Substitutions in a minibinder against a Prosthecochloris lysyltransferase domain protein

The starting design was a 68-residue minibinder, modelled with its first strand lying alongside a strand of its target, a phosphatidylglycerol lysyltransferase C-terminal domain-containing protein from Prosthecochloris. All structures and binding effects described here are model predictions, not experimental findings.

Target sequence: MTLSVQEPLPLSWARSGTCEPVYRSISLPLSRATWIPFANIPKNYTLSSVKKDLEDLFPEGFLVRGCSKQTAGFFKQKGGAVLRTGAEAVLCLQNGHFEKKSLRKLLHQAEKKGRIVEVPLNDENKRHLLALQRQARHSAKPQLANVFRTYPFDACRCFVLCSFADEWLAAVTITTREDALAHTELMLKRDNSPPGSMEFLLAGVFDVLRQEGFFEWSLGEVPFFHLGQRRNVPSRLEESIVVLIAELFRDVYDFRGLFYFKNKFYPQWRDVYLYSLQGISLLTLADMAVKTRYAALVGQKVFNVLKEPFFSDR

Starting binder sequence: HRRKIIWEDDDGQLYLTDVTDEGDGRRVYIYRLLDPTGNMLNPEFAAQIDGPVSEPLTQERVAAAAAQ

The two are predicted to dock like this:
């Protein structure tokens, strides 16, 4: 029996066992709207009820990132605006996504280095996961804010690749977006983890989710993806400005590398939208750049280029 | 009909707003401070604001109520 969800929750929102919806909210000072990057929604709580909650609670405007085309269309029925922001990489759990010979060779090499286990997110394991996340920060990997669930990893499941010495080589956290739809929050690797560690971990998670009866698993959004490939399609001025900014600062956040990694698994790429009840303006985009820390990463990159001493990463 | 909002201010302080609609068009807001893990700080104390359902909730109102 195949389950189909026409209007899934936004990315990083989750169906949970709570008795009432819980909305995580951030005030946007320039546009004066409220952004809801995360929410925990009871399993039987409809998207219609969610929309009514947000309109009632935030009449001056609310903003939701990570919408599918269908969900963005649902929100827009009575007004507001949508903006294409990128695409998500979706794996169908009834298809083969790990069958290419070169990928399978990589997986066989990695499986000799440890085993995949789901761990409970108790206090000890939350601290362990936070320590892995700090390693990524110290290695100067860029980390956006408010686009993925981080500490305390609410509503997440955690899968790890453990070495023979019980060291965590890699970790993946996921949320249950809908009953049969999963979404990846964090992909973290230990410094100097063996080649193929993340690919092997993702293959293990894929098998678990398939056995549990999940229909689809999103590896998450690649921001700005498809915007450059579809520039000949008419777009709003704001979309054109977002694309221009992305091209000018392409080296600030490695979106190309993110695309190439996720594309290894031959996903279905689906457009992702930002919805705003009060409409989308340049003030809206500025608020989002600040609150996701994209503006800070741009500023840091410009500063480092102007004052960068010569370094070797050897 | 109950809904919960978690707000984060510029300093990273978390506020929980528990929103309950009463009969006859009244709405009750109960505000609590949270620690970084989402546990209530001083669960014995909460600020309550009553108002008509038509009155909008803003982050400024929540922060002001929590500061009292």
């Amino acid at each position: 029996m195949t389950l189909s969800v026409q209007e899934p929750l936004p990315l990083s929102w989750a169906r949970s066992g709570t008795c009432e919806p819980v909305y995580r909210s951030i005030s946007l000072p320039l546009s004066r709207a409220t952004w809801i990057p995360f929410a925990n929604i009871p399993k039987n709580y409809t998207l219609s009820s969610v929309k009514k909650d947000l309109e009632d609670l935030f009449p001056e405007g609310f903003l939701v990132r990570g919408c599918s085309k269908q969900t963005a269309g649902f929100f827009k029925q009575k007004g507001g605006a949508v903006l294409r922001t990128g695409a998500e990489a979706v794996l169908c759990l009834q298809n083969g996504h790990f069958e290419k010979k070169s990928l399978r060779k990589l997986l066989h090499q990695a499986e000799k280095k440890g085993r995949i286990v789901e761990v409970p997110l108790n206090d000890e394991n939350k601290r362990h996961l936070l320590a892995l996340q700090r390693q990524a920060r110290h290695s100067a990997k860029p980390q956006l804010a408010n686009v993925f669930r981080t500490y305390p990893f609410d509503a997440c499941r955690c899968f790890v690749l453990c070495s023979f010495a019980d060291e965590w080589l890699a970790a993946v956290t996921i949320t249950t977006r809908e009953d049969a739809l999963a979404h990846t929050e964090l992909m973290l690797k230990r410094d100097n983890s063996p080649p193929g560690s993340m690919e092997f971990l993702l293959a293990g998670v894929f098998d678990v989710l398939r056995q549990e009866g999940f229909f689809e698993w999103s590896l998450g959004e690649v921001p700005f993806f498809h915007l450059g490939q579809r520039r000949n399609v008419p777009s709003r001025l704001e979309e054109s400005i977002v694309v221009l900014i992305a091209e000018l600062f392409r080296d600030v956040y490695d979106f190309r590398g993110l695309f190439y990694f996720k594309n290894k698994f031959y996903p279905q790429w689906r457009d992702v939208y930002l919805y705003s009840l009060q409409g989308i303006s340049l003030l809206t985009l500025a608020d989002m750049a600040v609150k996701t820390r994209y503006a800070a990463l741009v500023g840091q990159k410009v500063f480092n280029v102007l004052k960068e001493p010569f370094f070797s990463d050897r | 009909h109950r809904r919960k909002i978690i707000w984060e201010d510029d300093d990273g302080q978390l506020y929980l707003t528990d929103v309950t609609d009463e009969g006859d068009g009244r709405r009750v807001y109960i505000y609590r401070l949270l620690d970084p893990t989402g546990n209530m700080l001083n669960p014995e104390f909460a600020a309550q604001i009553d108002g008509p359902v038509s009155e909008p909730l803003t982050q400024e109102r929540v922060a002001a109520a929590a500061a009292q």

Binder residues Lys4, Ile6 and Glu8 made backbone hydrogen bonds with target Pro21, Tyr23 and Ser25. On one face of this strand pairing, binder Lys4 and Glu8 formed salt bridges with target Glu20 and Arg24, while Ile6 rested against target Val22 and Arg24. On the other, binder Ile5 met target Leu57 and Phe58, and binder Arg3 paired with Asp53 and Asp56 on a target helix. From neighbouring strands, binder Val19 touched target Leu57 and binder Arg27 reached target Asp56. Each mutant was built on the best design so far, called the incumbent, and compared with it. Substitutions always refer to the binder.

Upon changing Lys4 to Asp and Ile6 to Leu, the complex was predicted to form less readily. Both positions kept their backbone hydrogen bonds, but Asp4 put a negative charge beside target Glu20, where lysine had made a salt bridge. Leu6 still touched target Arg24 but lost Val22. Binder Arg2 picked up a salt bridge with target Glu20, evidently without making up the difference. Charge repulsion and poorer packing may both have contributed, and the starting design stayed.

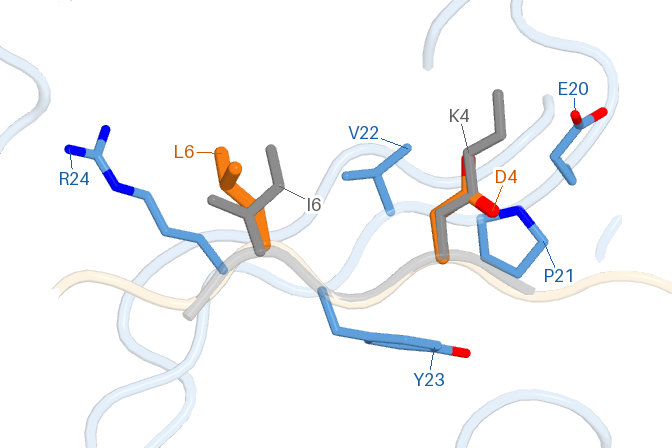
Lys4 to Asp and Ile6 to Leu beside target Glu20, Val22 and Arg24, with old side chains gray, new ones orange and target residues blue. Here and below, any dashes link polar atoms that lie close in one sampled model; the text goes by what most predictions agree on, which may be fewer bonds.

Against the target, the Arg3 to Lys mutant was predicted to perform worse than the incumbent. Lysine kept the salt bridge with target Asp53 and added contact with target Leu57, but lost the bridge to Asp56. Arginine's broad guanidinium group can engage neighbouring carboxylates more easily than lysine's compact amino group, which probably explains why conserving the charge was insufficient.

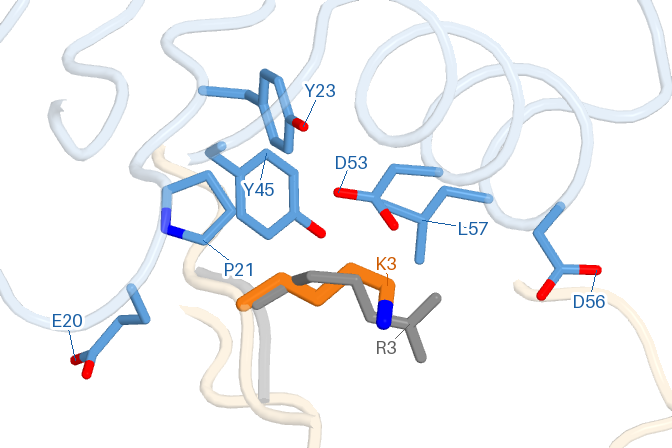
Arg3 to Lys near target Pro21, Asp53, Asp56 and Leu57.

Following Arg3 to Lys together with Ile6 to Leu, modelled binding was reduced. Lys3 again bridged to target Asp53 without Asp56, and this time also left Pro21. Leu6 again lost target Val22. Since the lysine was unfavorable by itself, this mutant said little about leucine, except that it offered no rescue.

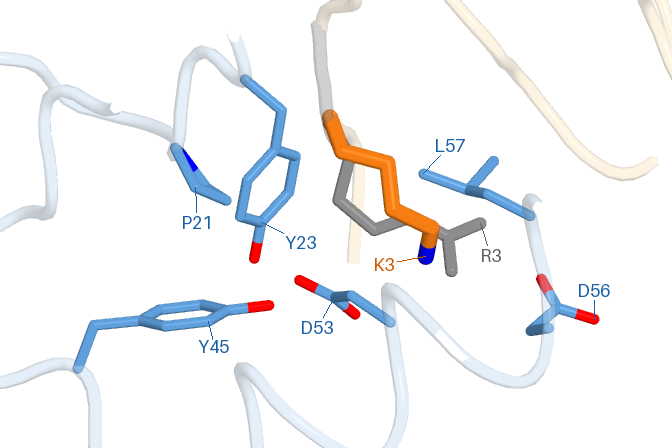
Arg3 to Lys near target Pro21, Asp53 and Asp56.

Upon changing Leu57 to Phe, the complex was predicted to form more readily. This binder loop residue had only grazed the target's own Leu57. As phenylalanine, it lay against target Phe58 and made a backbone hydrogen bond with target Leu57, while binder Ile6 gained contact with target Pro152. The larger aromatic side chain plausibly reached the hydrophobic patch better. This mutant became the incumbent.

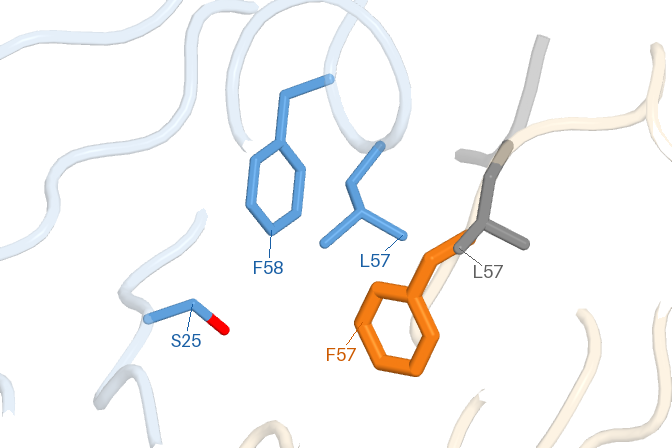
Binder Leu57 to Phe beside target Leu57 and Phe58.

The mutant combining Ile5 to Leu and Asp21 to Phe performed far worse than the incumbent in the predictions. Leu5 touched target Tyr23 and Phe58 as well as Leu57. Phe21, on the second strand, removed a negative charge near target Asp56 and settled against that residue and Leu57. These looked like gains, but binder Arg3 lost its salt bridge to target Asp56 and its contact with Leu57. The new ring may have disturbed that charged site, although neither substitution was tested alone. More contact did not guarantee a better design.

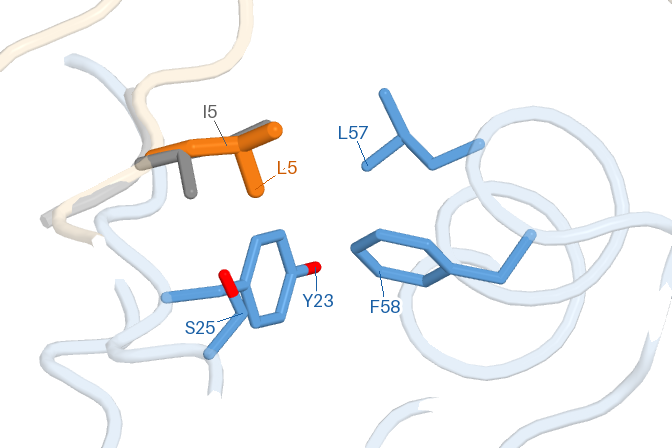
Ile5 to Leu among target Tyr23, Leu57 and Phe58.

Following Ile5 to Trp and Ile6 to Gln, predicted binding was sharply reduced. Trp5 traded target Leu57 for Tyr23 and Phe58, and binder Phe57 lost both its hydrogen bond and its aromatic contact, suggesting that the bulky indole crowded it out. Gln6 kept the backbone pairing and its contact with target Arg24, but gave up Val22 and Pro152. Both faces of the strand had changed, so the loss could not be assigned to either.

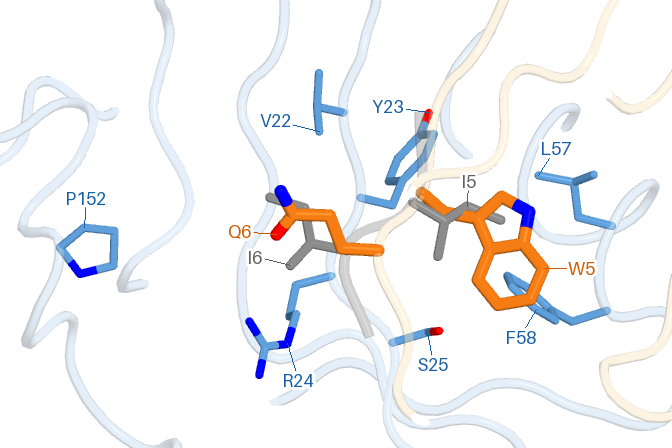
Ile5 to Trp and Ile6 to Gln facing target Val22, Arg24, Leu57, Phe58 and Pro152.

Upon changing Ala67 to Ser, the complex was predicted to form about as readily. The position lay at the end of the binder's helix, and neither side chain made steady contact with the target, which fitted the lack of effect. The incumbent was retained.

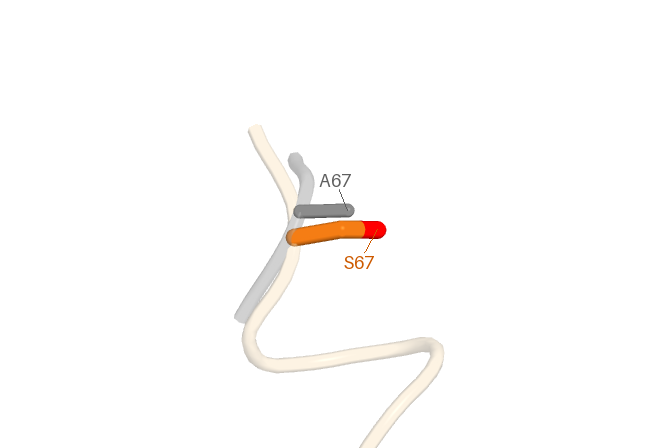
Ala67 to Ser, with no target residue close enough to be drawn.

With Leu14 to Thr and Val19 to Arg, the binder was predicted to perform far worse than the incumbent. Both positions lay on the second strand. Thr14 lost leucine's faint contact with target Arg24, while Arg19 still touched target Leu57 and found no salt bridge. Placing a charge against a hydrophobic residue may have been costly, or the binder's own sheet may have suffered. These small contact changes did not explain so large a drop.

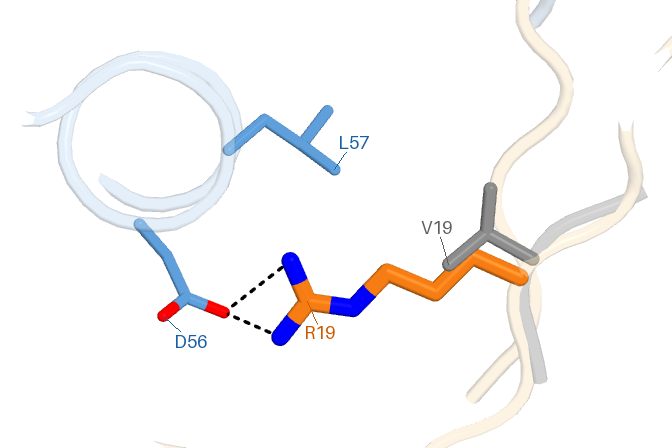
Val19 to Arg near target Asp56 and Leu57.

Following Leu41 to Asp together with Ala67 to Ser, computed binding was enhanced. Neither position made steady target contact before or after. Since Ser67 alone had made little difference, the gain probably came from Asp41 in its loop, or from the combination. Elsewhere, binder Ile5 regained target Phe58, while binder Arg27 lost its salt bridge, Pro56 left target Pro59, and Phe57 lost its backbone hydrogen bond. The contacts gave no clear reason for the improvement. Both substitutions were carried forward in the new incumbent.

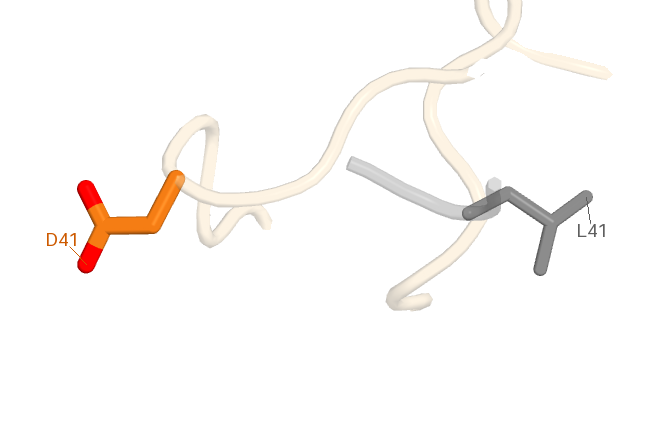
Leu41 to Asp, with the old binder laid onto the new pose and no target residue close enough to be drawn.

Upon changing Ile6 to Phe, the complex was predicted to form less readily. In the incumbent, isoleucine nestled among target Val22, Arg24, Pro152 and Phe153. Phenylalanine kept the backbone hydrogen bonds but, of those neighbours, only Arg24, and the binder shifted, bringing its Met40 and Asp41 against the target. Leucine and glutamine had also lost target Val22, so the compact, beta-branched shape of isoleucine seemed to matter beyond its hydrophobicity.

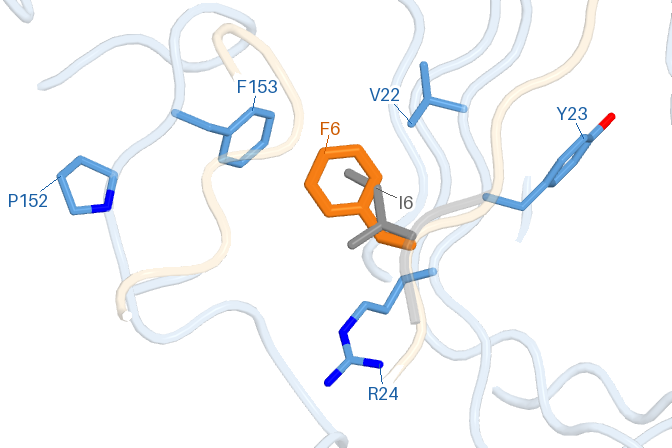
Ile6 to Phe beside target Val22, Arg24, Pro152 and Phe153.

The mutant carrying Arg26 to Glu and Leu33 to Asp was predicted to perform far worse than the incumbent. Arg26, on the binder's third strand, had been forming a salt bridge with target Asp56, and Leu33 had brushed target Pro152. Neither replacement made steady contact, and binder Arg3 also lost its bridge to target Asp53. Reversing a charge beside an acidic helix was a likely cause, though Asp33 may have added to the damage.

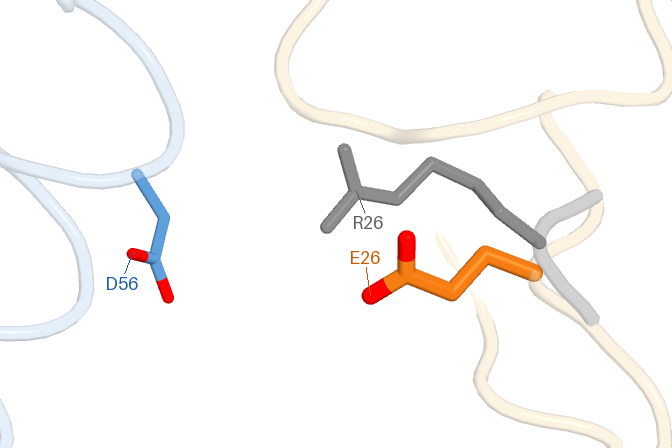
Arg26 to Glu near target Asp56.

Following Arg26 to Asn alone, modelled binding was greatly reduced. The short, neutral side chain lost the salt bridge to target Asp56, and the binder moved. Its His1, Arg2 and Arg3 lost contacts with target Asp53, Glu20 and Pro21, respectively. No repelling charge had been introduced, so the loss of arginine seemed sufficient, suggesting that its reach and positive charge helped hold the binder in place.

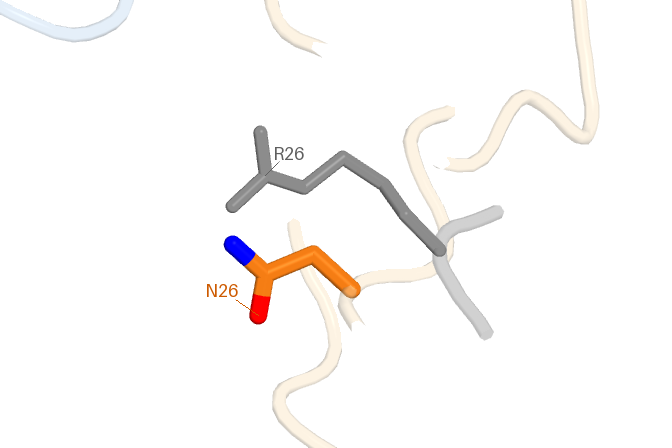
Arg26 to Asn, with the old binder laid onto the new pose and no target residue close enough to be drawn.

Upon changing Ile5 to Gln and Phe57 to Leu, the complex was predicted to form about as readily. Gln5 kept contact with target Leu57 but lost Phe58, and the restored binder leucine only skimmed those residues. Binder Arg3 lost its bridge to target Asp53, whereas binder Trp7 gained contact with target Ser25 and Phe58, perhaps in compensation. Position 5 could thus accept a polar residue, at least in this pairing. Neither substitution was kept.

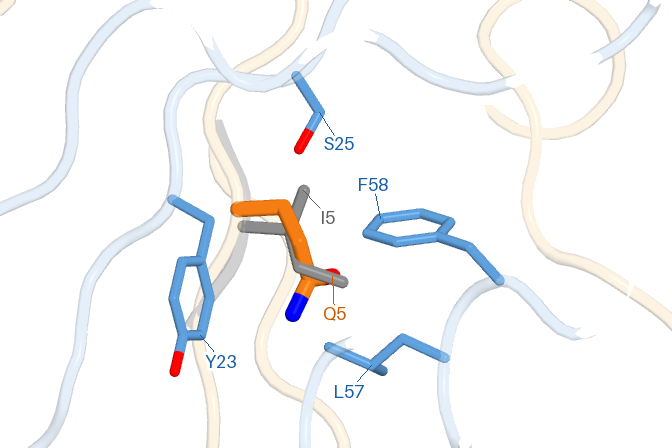
Ile5 to Gln near target Leu57 and Phe58.

With Arg2 to Glu and Arg3 to Trp, predicted performance fell far below the incumbent's. Arg2 had rested against target Glu20, and Arg3 had touched target Pro21 and bridged to Asp53 and Asp56. The mutant could not be placed on the target with confidence, so there were no new contacts to interpret. Removing positive charge from this acidic region was a plausible cause, but the substitutions could not be separated.

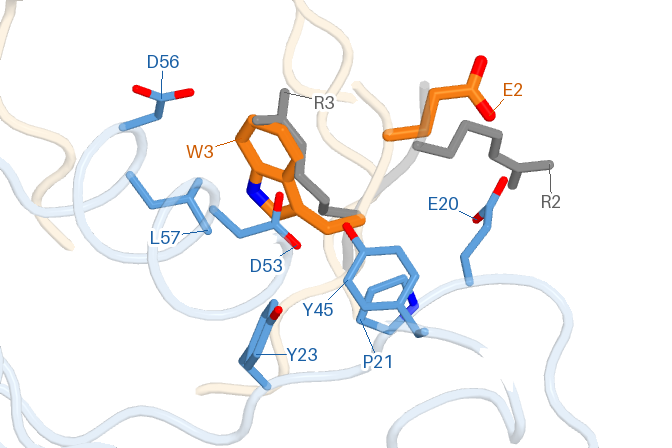
Arg2 to Glu and Arg3 to Trp, shown with target Glu20, Pro21, Asp53 and Asp56.

Following Gly38 to Ser and Phe57 to Ile, computed binding was reduced. In one binder loop, Ser38 lost glycine's slight contact with target Tyr151. In another, Ile57 moved from target Leu57 to Asp56, where it also made a backbone hydrogen bond. The binder shifted as a whole, loosening contacts at the start of its first strand. Either the lost flexibility of glycine or the altered shape at position 57 could have been responsible.

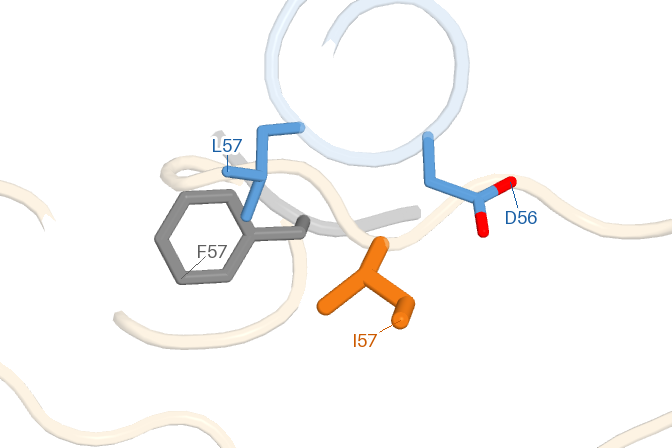
Binder Phe57 to Ile beside target Asp56 and Leu57.

Upon changing Gly25 to Arg and Pro43 to Lys, the complex was predicted to form more readily. Neither position, on the third and fourth strands respectively, made steady target contact before or after, so the contacts did not explain the gain. Glycine and proline are generally poor strand formers, and replacing them may have steadied the binder's sheet. Added positive charge might also have suited the acidic site. Both substitutions were kept.

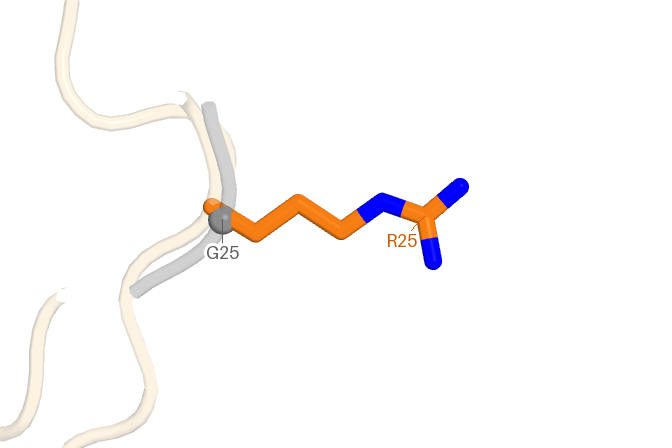
Gly25 to Arg, with no target residue close enough to be drawn.

That mutant was the best design overall, with a confidently modelled interface and predicted binding far better than the starting design's. It carried Gly25 to Arg, Leu41 to Asp, Pro43 to Lys, Leu57 to Phe and Ala67 to Ser, of which only Phe57 steadily touched the target.

Final binder sequence: HRRKIIWEDDDGQLYLTDVTDEGDRRRVYIYRLLDPTGNMDNKEFAAQIDGPVSEPFTQERVAAAASQ

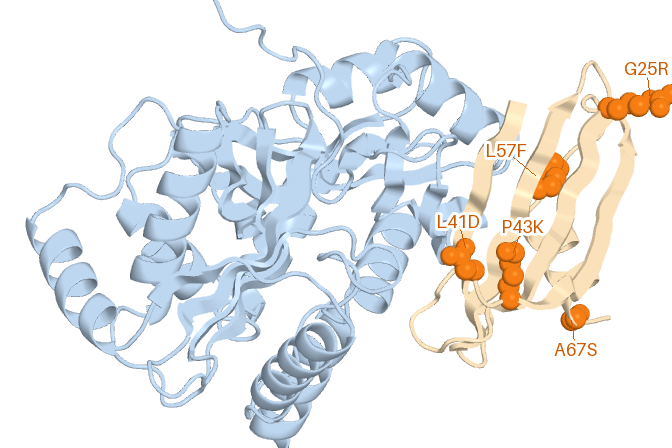
The final complex, with the target pale blue, the binder pale orange and side chains that differ from the start as orange spheres.

For this target, the predictions favor a binder strand whose backbone pairs with target Pro21, Tyr23 and Ser25, supported by positive side chains facing the acidic residues. The clearest preferences are arginine at binder position 3, reaching target Asp53 and Asp56, and arginine at position 26, also reaching Asp56. Binder Lys4 opposite target Glu20 and binder Glu8 opposite target Arg24 persisted, though neither was tested alone. The predictions also favor isoleucine at binder position 6, against target Val22 and Pro152. Around target Leu57 and Phe58, they favor binder Ile5, Val19 and Phe57, with some latitude at positions 5 and 57. They argue against shortening or neutralizing the key arginines and against an aromatic ring at position 6. Less certainly, they discourage acids at positions 2, 4 and 26, bulky rings at 5 and 21, and a charge at 19. Positions away from the interface also deserve attention, since changes there improved predicted binding without touching the target.